Designing a nanobody against Gar1

The target is the H/ACA RNA-protein complex protein Gar1 from Thermoprotei, possibly just one domain of it: MRPIGKVRLFTRNKNLLVEAGEVPEIGEKVYDEKMAVVGYVYDVIGPVSAPFVLVKVDESRWKPEAFIGKILYWKGSPRRNGKKKRGVKTHVGR

The starting binder is a nanobody: DVQLVESGGGLVQPGGSLRLSCAASESIIRINAMAWYRQGPGEQRELVAVILSGGDTGYADSVKGRFTISRDNAKNMVYLLMSNLRPEDTAVYYCNRGWGAPWGQGTQVTVSS

Modelled complex:
Amino acid sequence: MRPIGKVRLFTRNKNLLVEAGEVPEIGEKVYDEKMAVVGYVYDVIGPVSAPFVLVKVDESRWKPEAFIGKILYWKGSPRRNGKKKRGVKTHVGR
Amino acid sequence: DVQLVESGGGLVQPGGSLRLSCAASESIIRINAMAWYRQGPGEQRELVAVILSGGDTGYADSVKGRFTISRDNAKNMVYLLMSNLRPEDTAVYYCNRGWGAPWGQGTQVTVSS
Repeated sequence: MRPIGKVRLFTRNKNLLVEAGEVPEIGEKVYDEKMAVVGYVYDVIGPVSAPFVLVKVDESRWKPEAFIGKILYWKGSPRRNGKKKRGVKTHVGR
Repeated sequence: DVQLVESGGGLVQPGGSLRLSCAASESIIRINAMAWYRQGPGEQRELVAVILSGGDTGYADSVKGRFTISRDNAKNMVYLLMSNLRPEDTAVYYCNRGWGAPWGQGTQVTVSS
């Protein structure tokens, strides 16, 4: 499990805005500290150097206000682990 | 590539109100999240408010209850209605449509007696 970052706020419809150190791809599952599924990555906004990840939460299961200040997690993508680019040299997200 | 132009800033006394506008050069109906940010002197740019395509909104604690974000997809506009303004709200305000999108020039809001 890799940390995404700290939950900064939630929206009126209980979506979470996470101050991110790492940015998962849209659709990736998001977990709490106990590895329970919280929701999924819905969107990414903000400055390139200080992004916010918008997490859509299953509000039937969770009280989003309880996540404020908590760290959320994802399983990680192998692309940050030095995966070779297939035929095109790219410097992913550096 | 959608260009965004912020306007509506100015000098206002504490307790006053302003309405900021963000005009997009193209349709915003397919853009899920639109947001307002602000940057005070010597400070980092901070999130103020976010609005999703379905109308869902979120606010930083510092502005909750005083600011209202709205969007008009038909007019390609995003608004920030600021009420009960305080000196600490003084900043350049920016709207933005997503991570990696270019920033506009912003609009200066100054709250001073």

Residues are numbered sequentially along each chain, not by an antibody scheme. The site on Gar1 takes in strand residues Leu9 to Thr11, Asn15, Leu17, Tyr42 to Ile45, Phe52 and Leu54. Loops add Arg12, Asn13, Val23, Gly46 to Val48 and Pro51. The nanobody meets this surface with all three CDRs and part of its framework.

Every structure and binding change here is computed by a model that evaluates predicted interfaces, and none is measured. Each design is built on and compared with the working design, the best one so far.

We begin with N32D. In CDR1, Asn32 rests against the target's Tyr42 and hydrogen bonds to its Asp43. The design is predicted to bind worse. Asp32 puts a negative charge beside Asp43, so repulsion probably replaces a useful hydrogen bond. Asn32 stays.

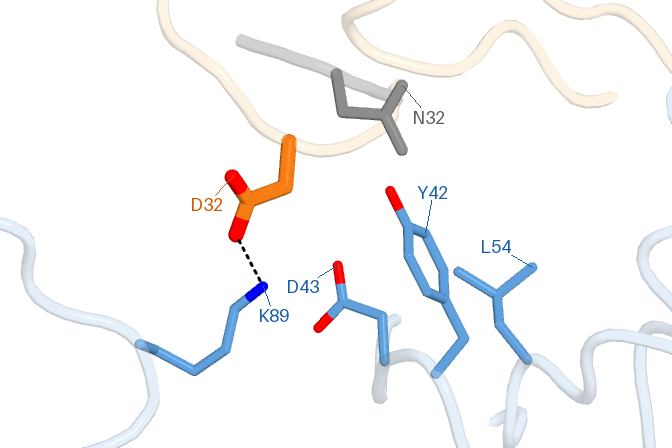
N32D near the target's Tyr42, Asp43 and Leu54, with the old side chain gray, the new one orange and target residues blue. The close-ups each come from a single predicted structure, whose polar contacts are dashed; the discussion ignores those that don't recur across predictions.

N96V changes a CDR3 asparagine that has no steady contact with Gar1. Predicted binding is improved. Val96 packs against the target's Gly46 and Pro47, and a compact nonpolar side chain likely suits that surface better than an amide that needs hydrogen bonding partners. This becomes the working design.

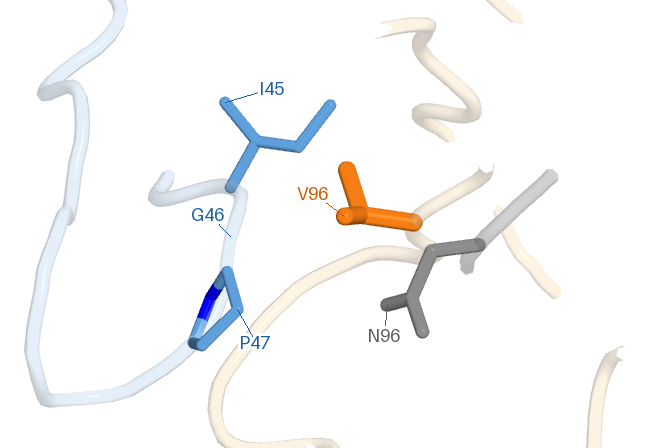
N96V beside the target's Ile45, Gly46 and Pro47.

Next is T57Y in CDR2, where Thr57 forms a backbone-to-backbone hydrogen bond with the target's Arg12. Predicted binding is essentially unchanged. Tyr57 keeps the bond and lays its ring against Arg12, while the binder's Val96 loses touch with Gly46. An extra contact does not guarantee a gain, and the change is set aside.

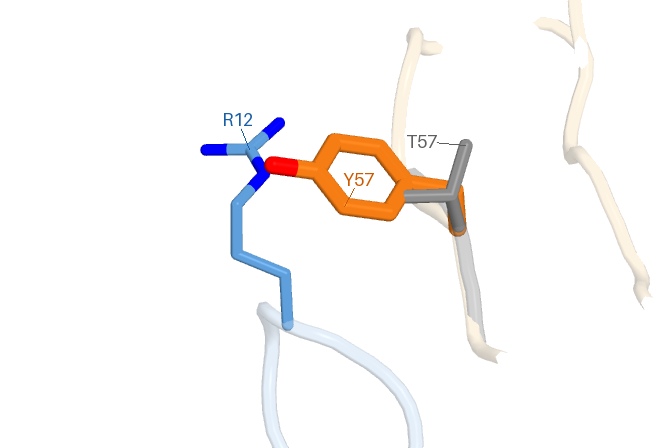
T57Y next to the target's Arg12.

W99G replaces a CDR3 tryptophan that lies against the target's Val23, Val44, Val48 and Pro51. This design underperforms in silico. Gly99 makes a backbone hydrogen bond with Val44, but has no side chain to cover the hydrophobic patch. That lost burial is the likely cost, so Trp99 stays.

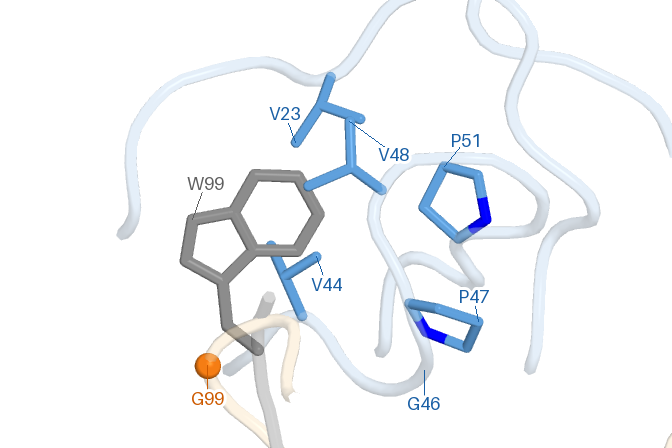
W99G among the target's Val23, Val44, Val48 and Pro51.

Y59L+V96A+G100S alters three binder positions. Tyr59 only grazes the target's Leu9 and Phe10, Val96 sits against Gly46 and Pro47, and Gly100 shares a backbone hydrogen bond with Gly46. The design is predicted to bind much more weakly. Leu59 and Ser100 contact Gar1 much as their predecessors do, but Ala96 has no steady contact, and the binder's Gly98 loses its backbone bond to Gly46. Shrinking Val96 is a plausible cause, though the three changes cannot be separated. None is kept.

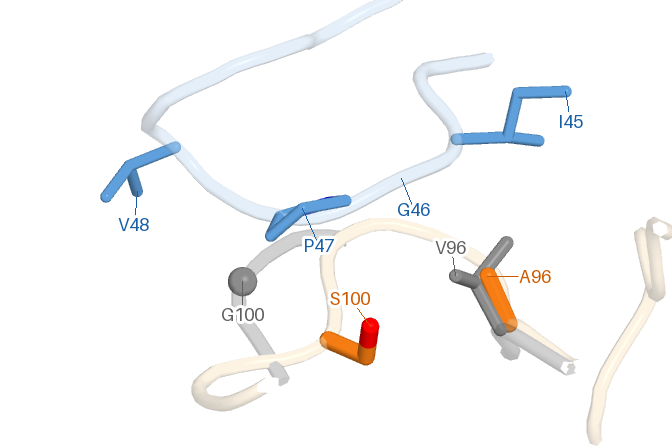
G100S and V96A along the target's Ile45, Gly46, Pro47 and Val48.

T57H replaces the threonine whose backbone bonds to the target's Arg12. Predicted binding stays about the same. His57 preserves that bond and adds no contact. As with tyrosine, the main chain seems to do the work here, and the working design keeps Thr57.

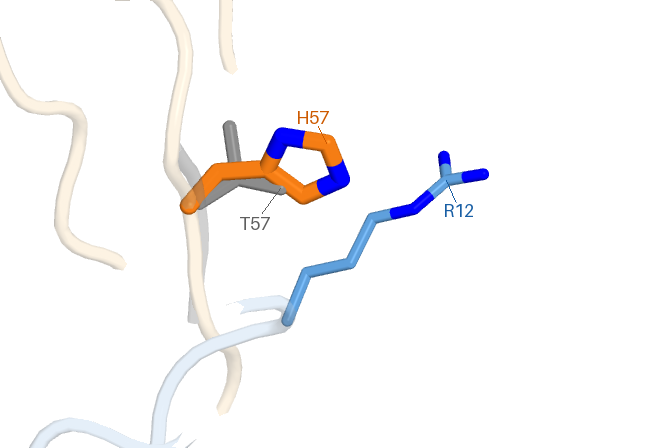
T57H alongside the target's Arg12.

G98E adds a side chain in CDR3, where Gly98 hydrogen bonds through its backbone to the target's Gly46. The change is predicted to destabilize the complex. Glu98 lacks that bond and only brushes Val44, Ile45 and Gly46, while the binder's Val96 loses contact with Pro47. Glycine may allow a close approach or a backbone shape that glutamate cannot manage, and it stays.

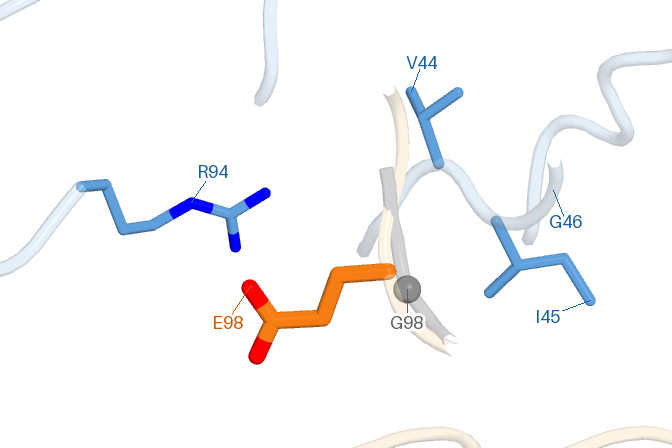
G98E by the target's Val44, Ile45 and Gly46.

D56H changes a well-connected CDR2 residue. Asp56 nestles against the target's Thr11 and Asn13, hydrogen bonding to Thr11, Asn15 and the backbone of Arg12 and Asn13. Predicted binding is sharply reduced. His56 merely leans on Asn13. A small carboxylate can accept hydrogen bonds from several directions at once, which the bulkier ring apparently cannot do in this loop. The change is dropped.

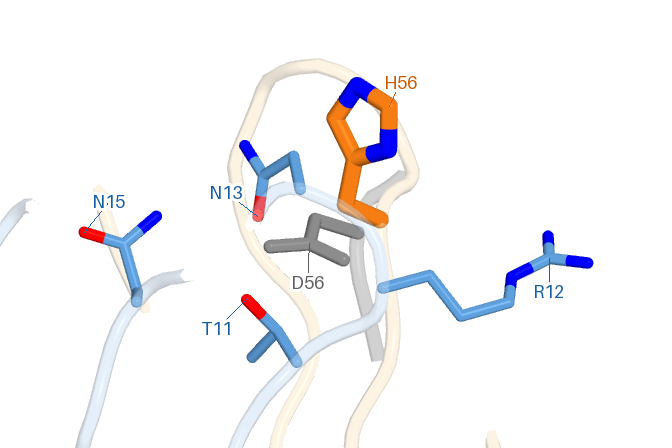
D56H at the target's Thr11, Arg12, Asn13 and Asn15.

D56G removes the same aspartate side chain from its polar partners between the target's Thr11 and Asn15. The design is predicted to bind far worse. Gly56 scarcely reaches Asn13, and the hydrogen bonds are gone. Since glycine adds no bulk, crowding alone is unlikely to explain the losses at this position. Asp56 remains.

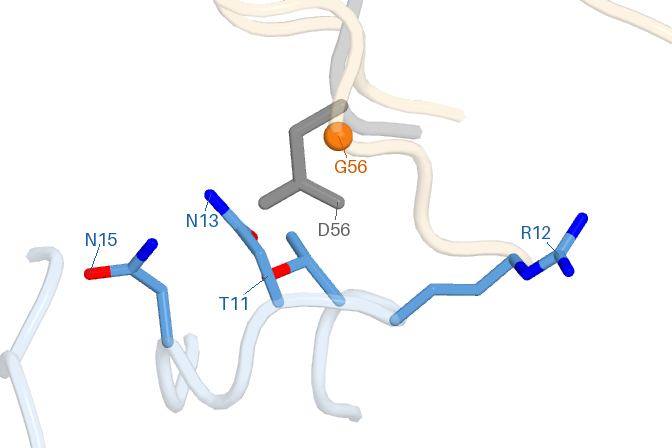
D56G facing the target's Thr11, Arg12, Asn13 and Asn15.

With A33Y, a tyrosine replaces the CDR1 alanine that touches the target's Ile45. This is predicted to destabilize the complex strongly. Tyr33 reaches Ile45, Gly46 and Phe52, but the nanobody shifts on the target. Its Asn32 loses the hydrogen bond to Asp43, and its Tyr37 comes away from Ala50. The ring is probably too large for the original arrangement, so Ala33 stays.

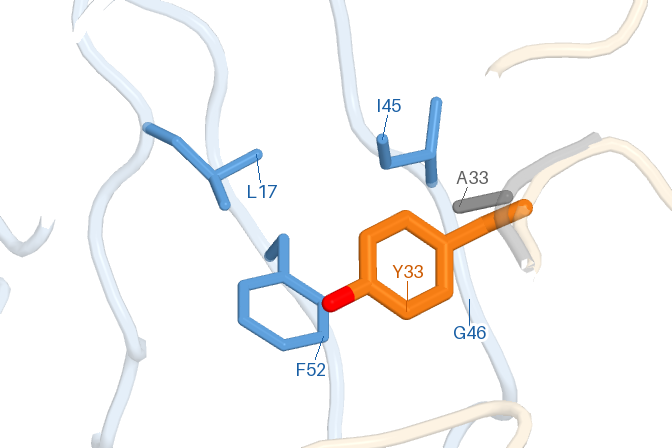
A33Y near the target's Leu17, Ile45, Gly46 and Phe52, with the old binder laid onto the new pose.

G98K puts a lysine in place of the glycine that is backbone-bonded to the target's Gly46. The design is predicted to bind more weakly. Like glutamate, Lys98 loses the bond and only skims Val44 to Gly46. Opposite charges give the same result, which suggests that the difficulty lies in having a side chain here. Gly98 is retained.

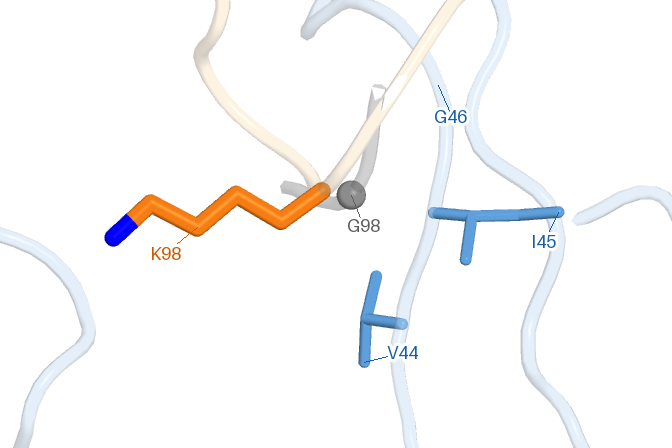
G98K beside the target's Val44, Ile45 and Gly46.

G100I changes another CDR3 glycine with a backbone bond to the target's Gly46. Predicted binding is reduced. Ile100 keeps the bond but gains no packing of its own, while the binder's Trp99 loses Pro51 and its Val96 trades Pro47 for Ile45. Branching so close to the backbone may disturb the loop. The change is not kept.

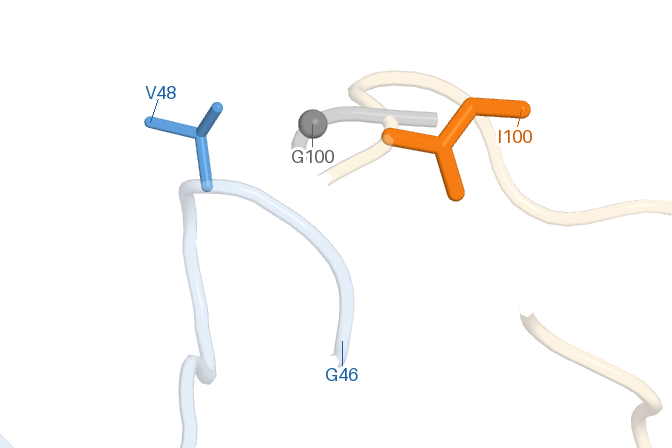
G100I near the target's Gly46 and Val48.

D56T offers a small polar side chain in place of the aspartate bonded into the target's Thr11 to Asn15 stretch. It underperforms by a wide margin in silico. Thr56 still touches Thr11 and Asn13, but hydrogen bonds only to Asn13. A hydroxyl seems unable to reproduce the carboxylate's network, so Asp56 stays.

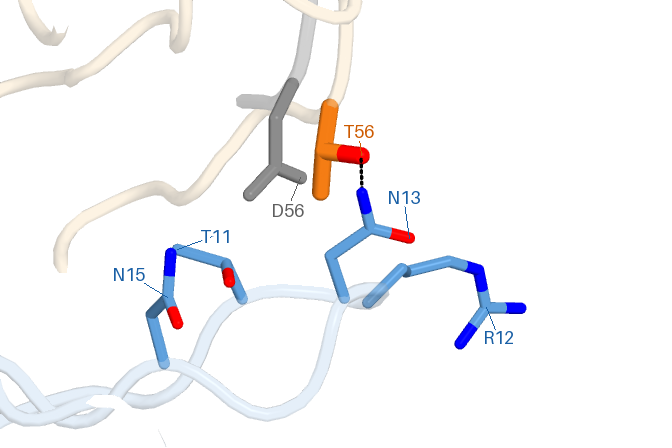
D56T among the target's Thr11, Arg12, Asn13 and Asn15.

G100K places a lysine where Gly100 bonds through its backbone to the target's Gly46. The design is predicted to bind more tightly. Lys100 keeps that bond and lies against Val48, and the neighboring Trp99 gains contact with the target's Gly46. Lysine's long, unbranched chain may reach nonpolar surface that isoleucine and serine miss, with its charge left in water. G100K joins N96V in the working design.

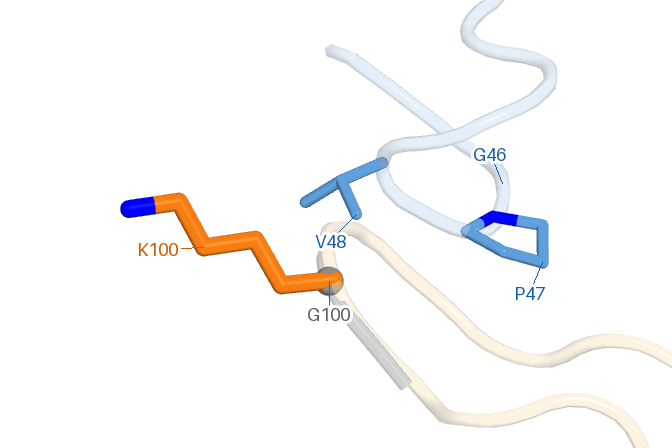
G100K by the target's Gly46, Pro47 and Val48.

V50I+T57Y+G58A reworks CDR2. Val50 touches the target's Leu17, Thr57 has its backbone bond to Arg12, and Gly58 is only in glancing contact with Leu9 to Thr11. Together the changes are predicted to stabilize the complex. Ile50 spans Leu17 and Leu54, Tyr57 keeps the bond and rests on Arg12, and Ala58 meets Thr11. The binder's Ala33 also regains a backbone bond to Asp43 that it had at the start. Filling small gaps is a likely explanation, but no single change can take the credit, and T57Y alone made little difference earlier. All three enter the working design.

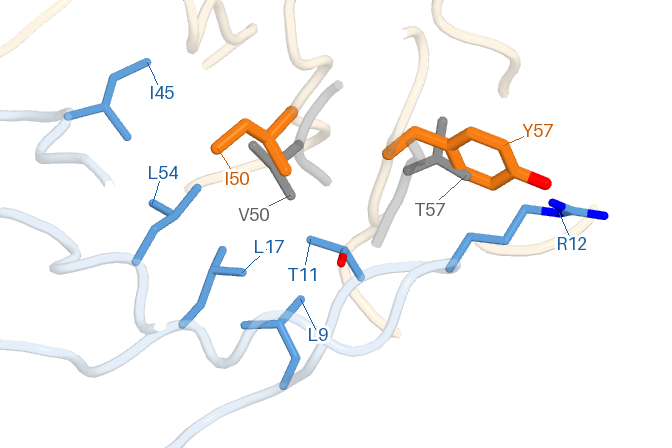
V50I and T57Y with the target's Leu9, Thr11, Arg12, Leu17, Ile45 and Leu54.

D56E+Y57K+G98K changes the aspartate bonded into the target's Thr11 to Asn15 stretch, the tyrosine against Arg12 and the glycine bonded to Gly46. Predicted binding is greatly reduced. Glu56 touches Thr11, Arg12 and Asn13 without hydrogen bonding, and Lys57 and Lys98 lose their backbone bonds. The binder's CDR1 also loses its hydrogen bonds to Asp43. Glutamate may be too long despite having the same charge, but G98K already does worse alone, so the loss cannot be assigned to one change. The working design stands.

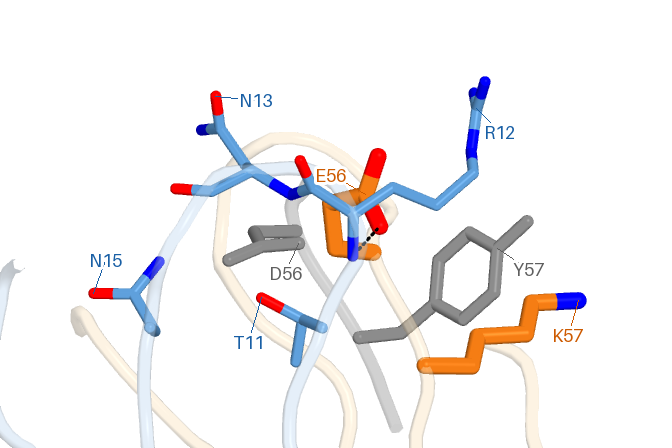
D56E and Y57K at the target's Thr11, Arg12, Asn13 and Asn15.

G98S tries a small side chain at the glycine whose backbone bonds to the target's Gly46. The design is predicted to bind worse. Ser98 loses that bond and makes only faint contact with Val44 and Ile45. Even serine behaves like the larger replacements, supporting the idea that this position needs glycine's compactness or flexibility. Gly98 stays.

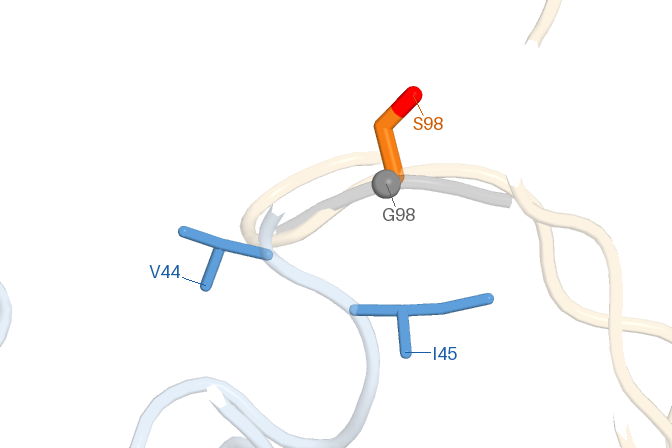
G98S next to the target's Val44 and Ile45.

The best design overall carries V50I+T57Y+G58A+N96V+G100K. It is predicted to bind much better than the starting nanobody, and the model is confident in its interface.

Its sequence is: DVQLVESGGGLVQPGGSLRLSCAASESIIRINAMAWYRQGPGEQRELVAIILSGGDYAYADSVKGRFTISRDNAKNMVYLLMSNLRPEDTAVYYCVRGWKAPWGQGTQVTVSS

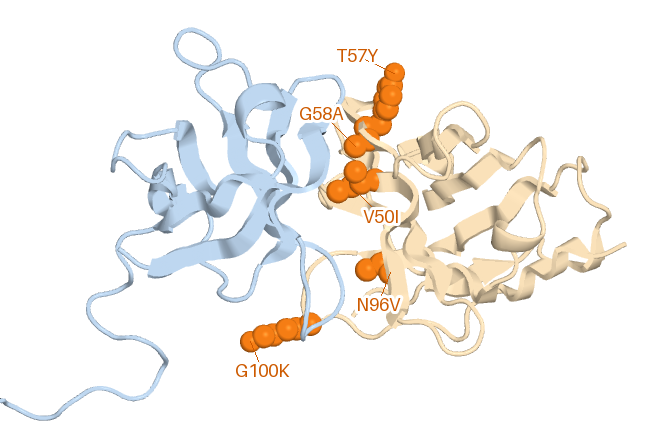
The whole final complex, with Gar1 pale blue, the nanobody pale orange and side chains that differ from the start as orange spheres.

For this face of Gar1, the predictions favor a precise polar anchor combined with close nonpolar packing. The anchor is the binder's Asp56, whose short carboxylate bonds into the target's Thr11 to Asn15 stretch, and every design that replaces it fares far worse. Along the target's Val44 to Pro51 stretch, the predictions favor a large aromatic like Trp99, glycine at binder position 98, a compact hydrophobe like Val96, and a long, unbranched side chain like Lys100 reaching the target's Val48.

Between these regions, the neutral Asn32 suits the target's Asp43, and the small Ala33 fits against its Ile45. Ile50, Tyr57 and Ala58 are favored as a group, although position 57 does about as well with threonine, tyrosine or histidine when changed alone. The predictions argue against a negative charge at binder position 32, a large ring at 33, a side chain at 98, the branched isoleucine at 100, and giving up either Asp56 or Trp99.